# Reading a Baseplate Protein Interface, Substitution by Substitution

## The two chains and the site

The target is a baseplate assembly protein from Acidithiobacillus sp., possibly a single domain of it.

Target sequence: MARIPVSGINDQALQALASGVREVISGLDPSGDGRIFYLTQLIVANESLTAQADVELWDVAEAATADGDTTSRGKIIVGPGDTVQVTWGDGEMPFVLNCCASTTAGTVGIGGVNASGYLA

The binder is an 83-residue minibinder.

Starting binder sequence: SPSLILYKLEFKFNNQPLPLFYRASEEEIPLKEELVKIMEAVTEGGDIDEAFSEIEGLLKKVPDKNSQLYKALMFIKEKLAKQ

Computed backbone of the complex, before any changes:
Amino acid sequence: MARIPVSGINDQALQALASGVREVISGLDPSGDGRIFYLTQLIVANESLTAQADVELWDVAEAATADGDTTSRGKIIVGPGDTVQVTWGDGEMPFVLNCCASTTAGTVGIGGVNASGYLA
Amino acid sequence: SPSLILYKLEFKFNNQPLPLFYRASEEEIPLKEELVKIMEAVTEGGDIDEAFSEIEGLLKKVPDKNSQLYKALMFIKEKLAKQ
Repeated sequence: MARIPVSGINDQALQALASGVREVISGLDPSGDGRIFYLTQLIVANESLTAQADVELWDVAEAATADGDTTSRGKIIVGPGDTVQVTWGDGEMPFVLNCCASTTAGTVGIGGVNASGYLA
Repeated sequence: SPSLILYKLEFKFNNQPLPLFYRASEEEIPLKEELVKIMEAVTEGGDIDEAFSEIEGLLKKVPDKNSQLYKALMFIKEKLAKQ
């Protein structure tokens, strides 16, 4: 099956996990025929000059779901004022429901998370 | 910081990838290497309670509680505690 390259950003600032809100990364929408999003690159910018951002990824159906740790898909710790780019190989990071992000600290505004990969 | 190197810790938890990225200084490399060994054992089916105890021991060795390595260890401790 041909891969469909996709990329997206968070359309809402990231919310503290304690509020139970995880923001969907927009633009990664599958074609509506059961494809999986495979993440290959993530760029995270922390606008806070004083606090670390500890951005966690989640594979969950809705942005506001407060659920257990089985939906976690890792964490990227980003220092004050820093931008971090991380990558994965093909097939390493599947998202079946949605690719969502949250942070407990720092300031990750709209577009502070940029994700790219492919649908297959 | 320019003096910090980005590290990737790859491990599986509940058969799902749970990658962890953090920056650490050169002086923190021995502790980072211990962390890698612990999580390799977990990935291979090792004892979760033993890994939890080893992570707690590493937390006591990290001199800077504000470091990204410390935060990384706390994340792993949290995930192991959910077992």

Every pose and every binding effect described here was computed; nothing was measured.

The site is built mainly from target strands: Glu56 and Leu57, Arg73 to Val78, and Asp82 to Trp88. Loops add Gln52, Asp69, Thr70 and Ser72 on one side and Glu92, Met93 and Pro94 on another. The surface therefore mixes a greasy patch (Ile76, Ile77, Val86, Trp88, Met93) with scattered charges.

In the starting design, binder strand 2 ran alongside the target's Arg73–Ile77 strand, with backbone hydrogen bonds from Pro19 and Phe21. Phe21 covered Ile76, Val86 and Trp88, while Arg23 formed a salt bridge with the target's Asp82. Binder helix 3 added Phe75, against the target's Glu56 and Lys75, and Lys79, which paired with the target's Glu56 and Asp69.

## Helix 3 and strand 2 along the target strand

K79Q, on helix 3, was made on the starting design and is expected to be a far weaker binder. Lys79 had formed salt bridges with the target's Glu56 and Asp69. The variant could not be placed on the target with confidence, so its own contacts cannot be read. A likely reason is that neutral glutamine cannot replace those charge pairs. The starting design remained the incumbent.

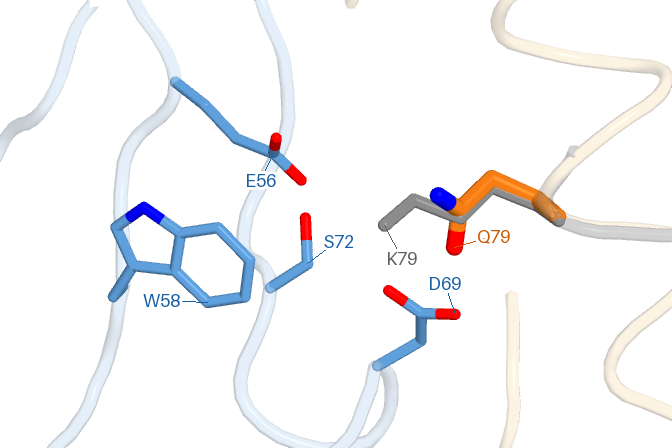
K79Q laid onto the earlier design's pose, with the old side chain in gray, the new one in orange and the target's Glu56, Trp58, Asp69 and Ser72 in blue. The close-ups each come from a single predicted structure, whose polar contacts are dashed; the description keeps to bonds found in a majority of the models.

P17T+P19R+F75V+K79E, spanning strand 2 and helix 3, is predicted to be severely harmful relative to the starting design. Pro17 and Pro19 had lain against the target's Met93, and Pro19 also against Gly74 and Trp88. No trustworthy pose emerged. Reversing the charge at 79, near the target's Glu56 and Asp69, probably hurt, but the four substitutions cannot be separated. The incumbent was unchanged.

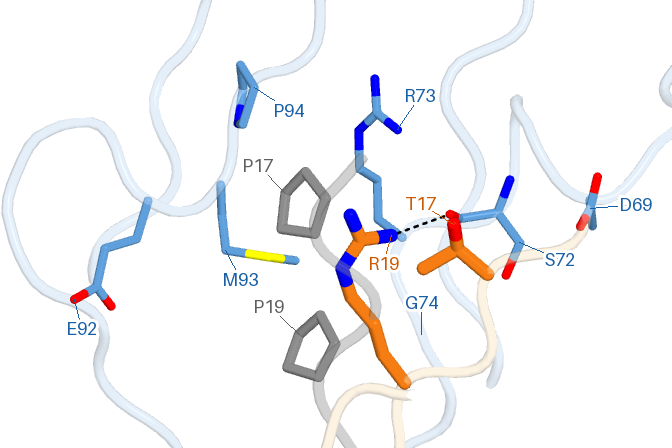
P19R and P17T near the target's Asp69, Ser72, Arg73, Gly74, Glu92, Met93 and Pro94.

E10R+L18S+L20E+K79L, on strands 1 and 2 and helix 3, is expected to bind far more weakly than the starting design. Leu18 had packed along the target's Ser72, Arg73 and Gly74, and Leu20 against its Lys75. The binder now settled in a different pose, where positions 10, 18 and 20 held no lasting contact and Leu79 only grazed the target's Thr70 and Arg73. Losing two greasy strand side chains at once may have contributed, though no single change can be blamed. Nothing was carried forward.

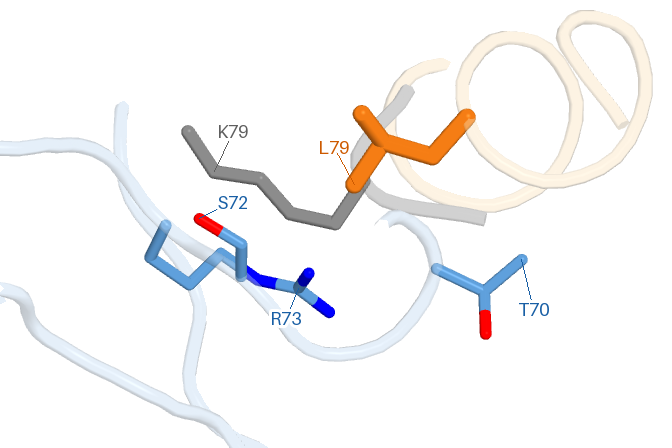
K79L near the target's Thr70, Ser72 and Arg73, with the old binder laid onto the new pose.

## Position 19, its neighbours, and helix 2

P19H, in the middle of strand 2, is expected to be a stronger binder than the starting design. Pro19 had packed on the target's Gly74, Trp88 and Met93. His19 kept to Trp88 and Met93, added Glu92 and a hydrogen bond to Trp88, and paired its backbone with Arg73 as well as Lys75. An aromatic, polar ring plausibly suits a spot lined by a tryptophan. P19H became the new incumbent.

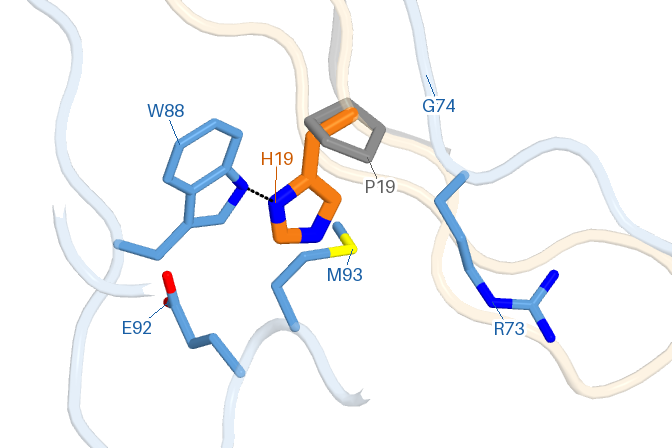
P19H near the target's Arg73, Gly74, Trp88, Glu92 and Met93.

K61R, on helix 2 of the P19H design, is predicted to be harmless, leaving binding about where it was. Neither lysine nor arginine held a steady contact with the target. Both are positively charged, so little was likely to change. The incumbent kept Lys61.

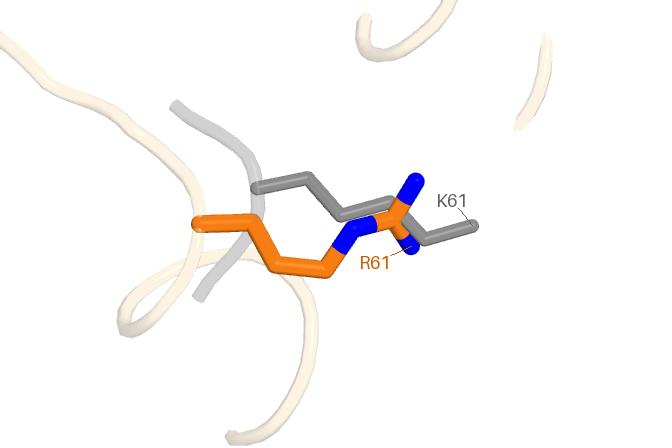
K61R on helix 2, with no target residue close enough to be drawn.

L18N+H19F+L20V+R23K, all on strand 2, is predicted to be helpful compared with the P19H incumbent. Phe19 kept both backbone pairings and spread over the target's Leu57, Arg73, Gly74, Lys75, Trp88 and Met93, giving up histidine's hydrogen bond. Lys23 preserved the salt bridge with the target's Asp82, while Asn18 and Val20 made only light contact. Elsewhere, Lys8 lost its salt bridge with the target's Glu92, and Lys79 exchanged its bridge to Glu56 for a hydrogen bond to Ser72. The broader greasy contact at 19 is the likeliest gain, but the four changes were never tested apart. All four were carried forward, making this the new incumbent.

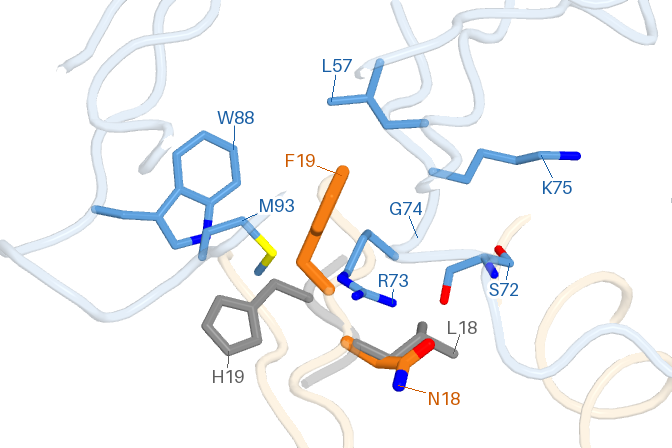
H19F and L18N near the target's Leu57, Ser72, Arg73, Gly74, Lys75, Trp88 and Met93.

## Helix 3 and the loop leading into it

P17A+A72K+F75W+K82A, one change on strand 2 and three on helix 3, is expected to be a much weaker binder than the incumbent. Before the change, Phe75 lay against the target's Glu56, Gly74 and Lys75, and Pro17 against Met93; Ala72 and Lys82 scarcely met the target. The new pose was too uncertain to interpret. The bulkier tryptophan may not fit where phenylalanine did, but it was not tried alone. The incumbent stood.

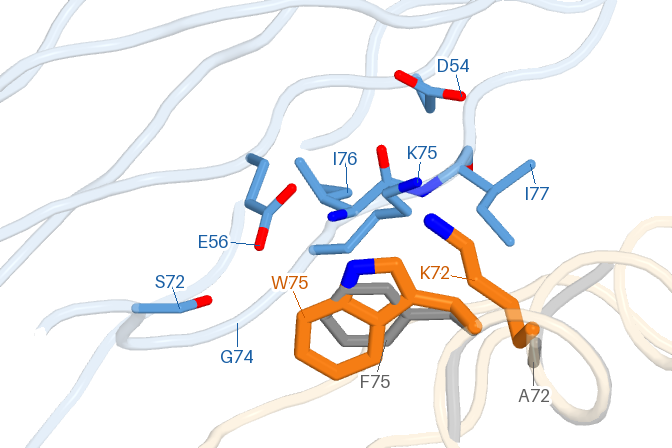
F75W and A72K laid onto the earlier design's pose, near the target's Asp54, Glu56, Ser72, Gly74, Lys75, Ile76 and Ile77.

S67E, in the loop before helix 3, is predicted to be neutral against the incumbent. Ser67 had only brushed the target's Gln52, and Glu67 made no steady contact. Asn14, elsewhere in the binder, picked up a hydrogen bond to the target's Asp69. With so little contact at 67 to begin with, there was probably little to lose. Ser67 was kept.

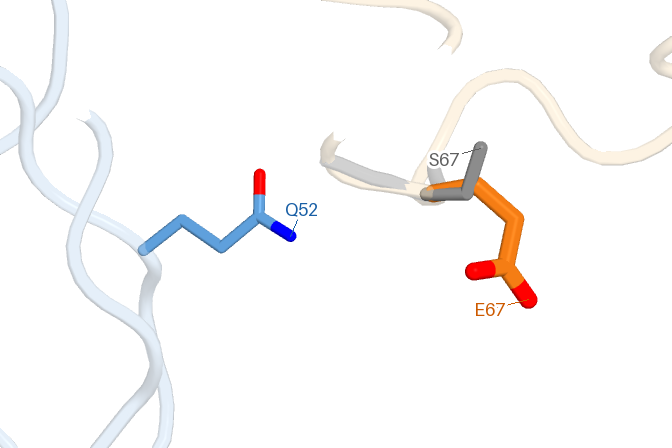
S67E near the target's Gln52.

## The middle of strand 2

F21M, at the centre of strand 2, is expected to bind about as well as the incumbent. The backbone hydrogen bonds with the target's Lys75 and Ile77 survived, as did packing on Ile76 and Val86, while contact with Trp88 was lost. Methionine is also large and greasy, which probably explains the tolerance. Phe21 nevertheless stayed in the incumbent.

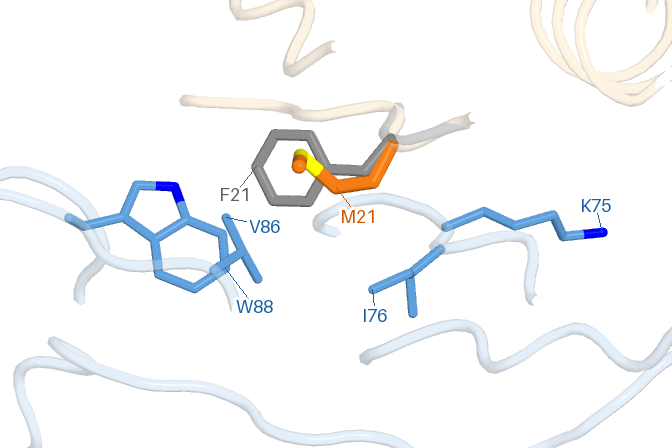
F21M near the target's Lys75, Ile76, Val86 and Trp88.

K8Q+Q16D+V20D+K82H, spread over both strands and helix 3, is predicted to be strongly harmful to the incumbent. Lys8 had made a hydrogen bond to the backbone of the target's Thr87, and Gln16 had bonded to and packed on Arg73. Val20 and Lys82 contributed only faint contacts. With no reliable pose, the replacements' contacts are unknown. A charged aspartate in place of greasy Val20 is one plausible cost among several. None of the four was retained.

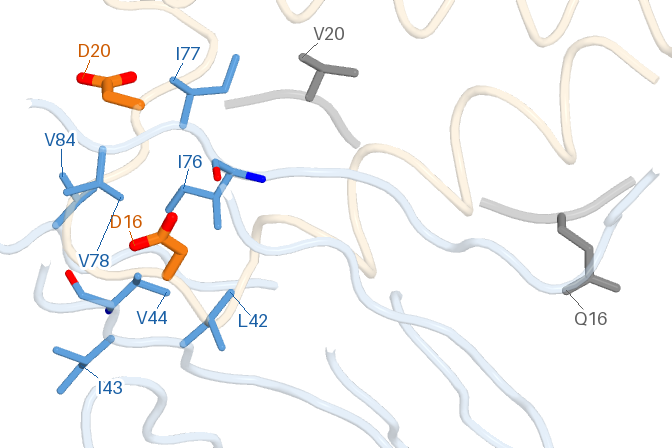
Q16D and V20D laid onto the earlier design's pose, near the target's Leu42, Ile43, Val44, Ile76, Ile77, Val78 and Val84.

## Helix 3 and its leading loop, revisited

F75L, on helix 3, is expected to be a weaker binder than the incumbent, by a clear but not drastic margin. Phe75 had covered the target's Glu56, Gly74 and Lys75; Leu75 reached Lys75 and Ile77 instead. Binder Lys71 gained contacts with the target's Asp54 and Ile77, without making up the difference. Leucine is smaller and lacks the aromatic ring, which probably costs coverage here. Phe75 remained.

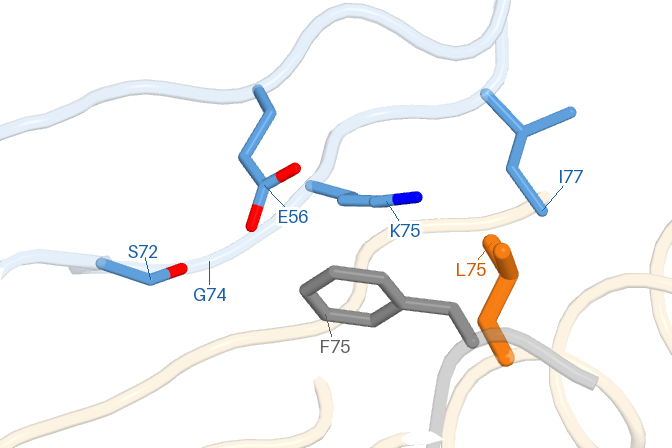
F75L near the target's Glu56, Ser72, Gly74, Lys75 and Ile77.

N66H, in the loop before helix 3, is predicted to leave binding essentially unchanged from the incumbent. The backbone of Asn66 had hydrogen-bonded to the target's Gln52, whereas His66 only skimmed that residue. The lost bond apparently contributed little. Asn66 was kept.

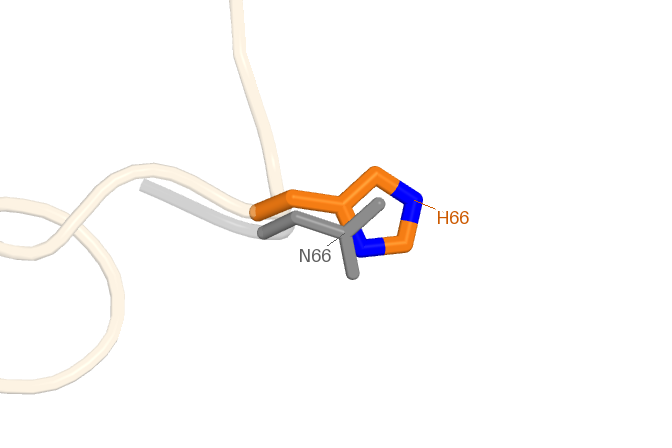
N66H in the loop before helix 3, with no target residue close enough to be drawn.

Q68W, at the start of helix 3, is predicted to be harmful, making the binder plainly weaker than the incumbent. Gln68 had packed on the target's Ile77. Trp68 kept that contact, reached Gly79 and Pro80, and made a hydrogen bond to Gln52, while binder Tyr22 also moved onto Ile77. These contacts do not explain the loss; if anything, they look richer. Gln68 stayed.

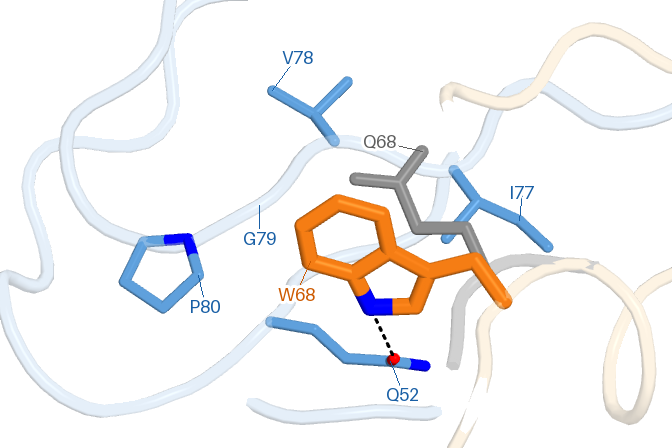
Q68W near the target's Gln52, Ile77, Val78, Gly79 and Pro80.

## Both strands, helix 3 and the loop between

F21K, at the centre of strand 2, is expected to be a far weaker binder than the incumbent. Lys21 kept the backbone pairing with the target's Lys75 and Ile77 and still touched Ile76 and Val86, losing only Trp88. Methionine had shown the same contacts at this position without harm. The likely difference is therefore charge: lysine brings a positive charge to a greasy patch. Phe21 was retained.

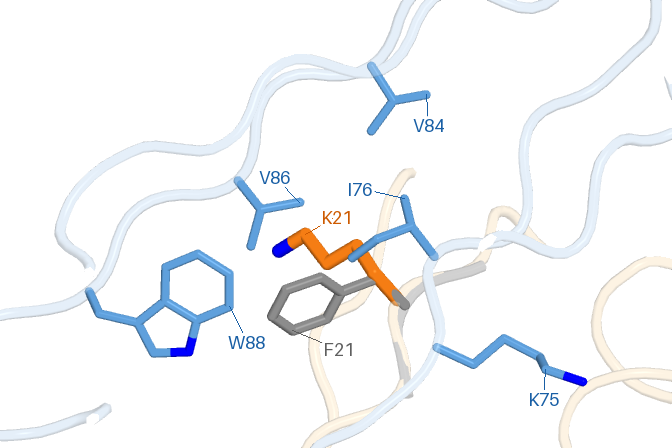
F21K near the target's Lys75, Ile76, Val84, Val86 and Trp88.

P17D+F19E+A72L+F75S, on strand 2 and helix 3, is predicted to be profoundly harmful compared with the incumbent. Phe19 and Phe75 had supplied two broad greasy contacts, the first over the target's Trp88 and Met93 among others, the second over Glu56, Gly74 and Lys75. The variant gave no dependable pose. Replacing both aromatic rings with small or charged side chains is a reasonable suspect, though the shares cannot be divided. The incumbent was unaltered.

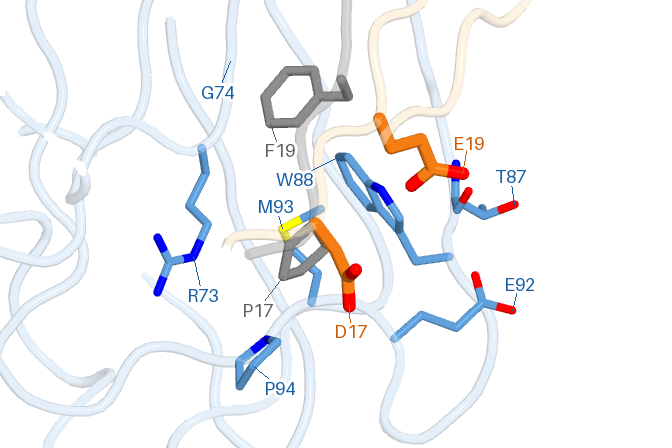
F19E and P17D laid onto the earlier design's pose, near the target's Arg73, Gly74, Thr87, Trp88, Glu92, Met93 and Pro94.

E10D+K23N+N66D+F75H, touching both strands, the loop and helix 3, is expected to bind much more weakly than the incumbent. Asp10 gained a hydrogen bond to the target's Trp88. Against that, Asn23 lost the salt bridge with Asp82, Asp66 lost contact with Gln52, and His75 kept only Lys75 of the three residues Phe75 had covered. The missing charge pair at 23 may be part of the cost, but the changes came together. None was carried forward.

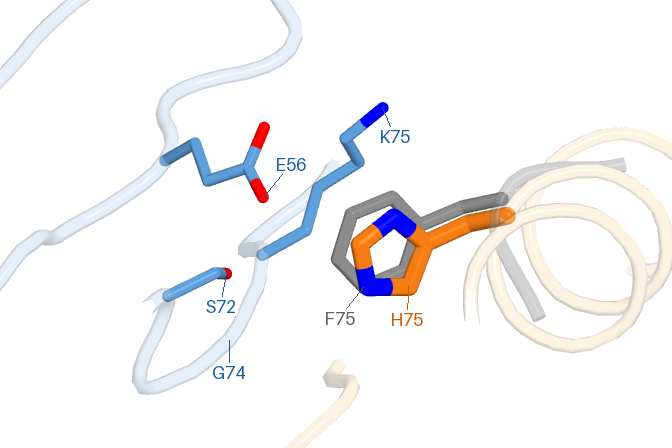
F75H near the target's Glu56, Ser72, Gly74 and Lys75.

S67N, in the loop before helix 3, is predicted to be harmless, with binding level with the incumbent. The slight touch on the target's Gln52 disappeared, and contact with Thr70 passed from binder Asn14 to Gln16. Exchanging one small polar residue for another at the rim probably matters little. Ser67 remained.

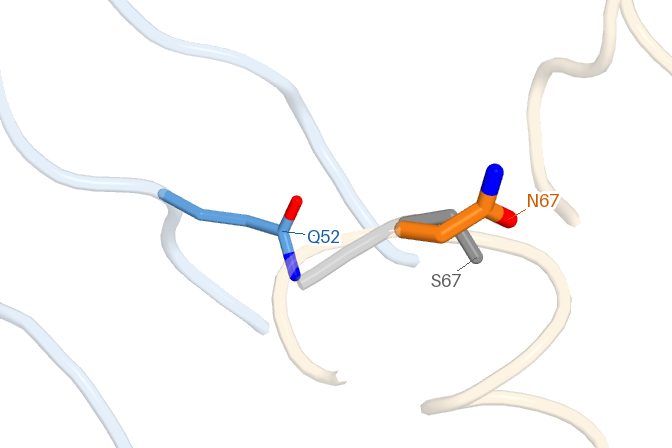
S67N near the target's Gln52.

P17L+N18S+K23L+K71Y, three changes on strand 2 and one on helix 3, is expected to be a drastically weaker binder than the incumbent. Leu17 packed on the target's Glu92 rather than Met93, and Leu23 could not maintain the salt bridge with Asp82. Ser18 still made only light contact, while Tyr71 packed on Gln52. Loss of the charge pair is again a candidate, not a proven cause. The incumbent held.

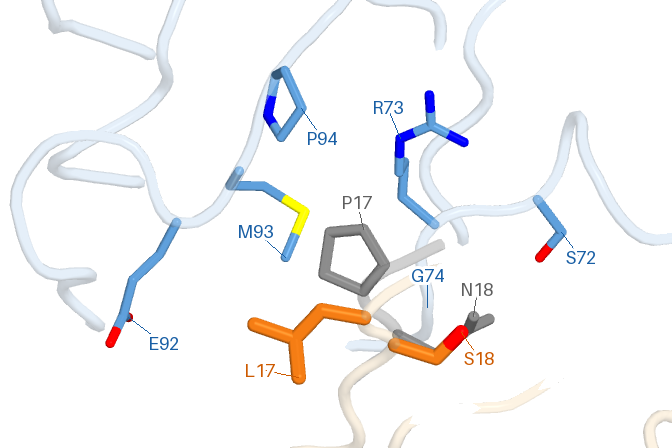
P17L and N18S near the target's Ser72, Arg73, Gly74, Glu92, Met93 and Pro94.

Y22R, on strand 2, is predicted to be very harmful to the incumbent. Tyr22 had only lightly touched the target's Ile77, and the arginine variant could not be placed with confidence. So slight a contact does not account for so large a loss, and the cause remains open. Tyr22 was kept.

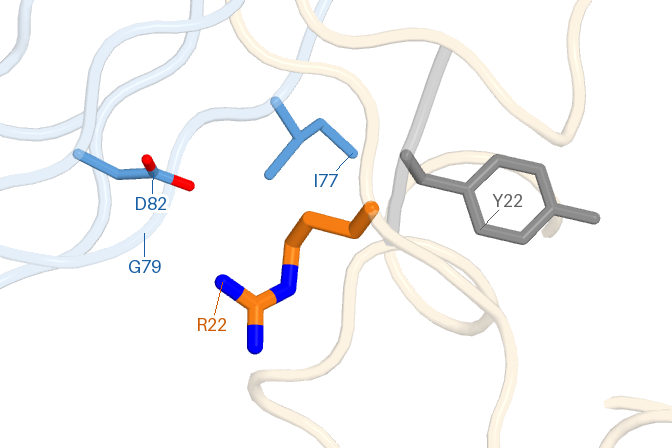
Y22R laid onto the earlier design's pose, near the target's Ile77, Gly79 and Asp82.

## The design that emerged

The overall best is the L18N+H19F+L20V+R23K variant. Relative to the starting design, it carries L18N+P19F+L20V+R23K and is predicted to be the stronger binder, with a confidently modelled interface.

Final binder sequence: SPSLILYKLEFKFNNQPNFVFYKASEEEIPLKEELVKIMEAVTEGGDIDEAFSEIEGLLKKVPDKNSQLYKALMFIKEKLAKQ

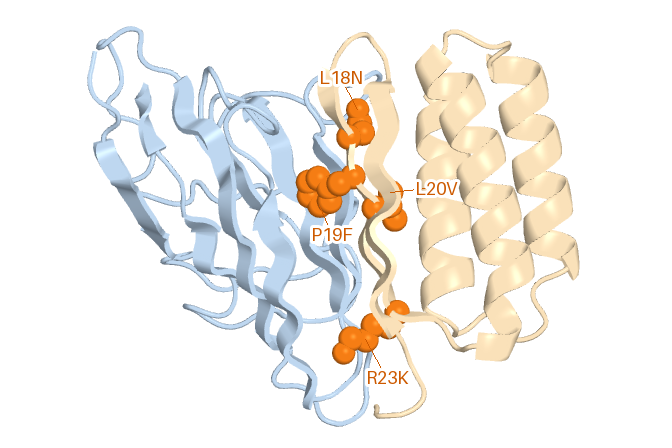
The whole final complex, with the target in pale blue, the binder in pale orange and the side chains that differ from the start as orange spheres.

## What this target wants from a binder

The predictions favor a binder strand paired through its backbone with the target's Arg73–Ile77 strand, carrying large greasy side chains at its centre. Position 21 faces Ile76, Val86 and Trp88: phenylalanine and methionine serve about equally, while lysine is expected to be very costly. At position 19, beside Trp88 and Met93, histidine improved on proline by itself, and phenylalanine arrived with a further improving group. Arginine and glutamate there appeared only in failing combinations.

On helix 3, position 75 favors phenylalanine. Leucine alone was weaker; valine, tryptophan, serine and histidine were tried only in groups that fared far worse. Position 23 seems to want a positive charge for the target's Asp82, since both arginine and lysine made the bridge. The evidence against asparagine and leucine comes only from combinations.

Lysine at 79 looks worth keeping, because glutamine alone was very harmful in the starting design. Its salt bridges cannot be the whole story, however, as the best design lacks them. Proline at 17 was replaced only within failing groups, so keeping it is prudent rather than proven. The same doubt covers acidic residues at 20, where valine came in with an improving group.

Tyrosine at 22 and glutamine at 68 are also best left alone, although their contacts do not say why. Position 68 warns that more contacts need not mean stronger predicted binding. The rim is more forgiving: arginine at 61, histidine at 66, and glutamate or asparagine at 67 changed little. The predictions favor protecting the greasy centre and its flanking charge pair, and using the rim for changes needed for other reasons.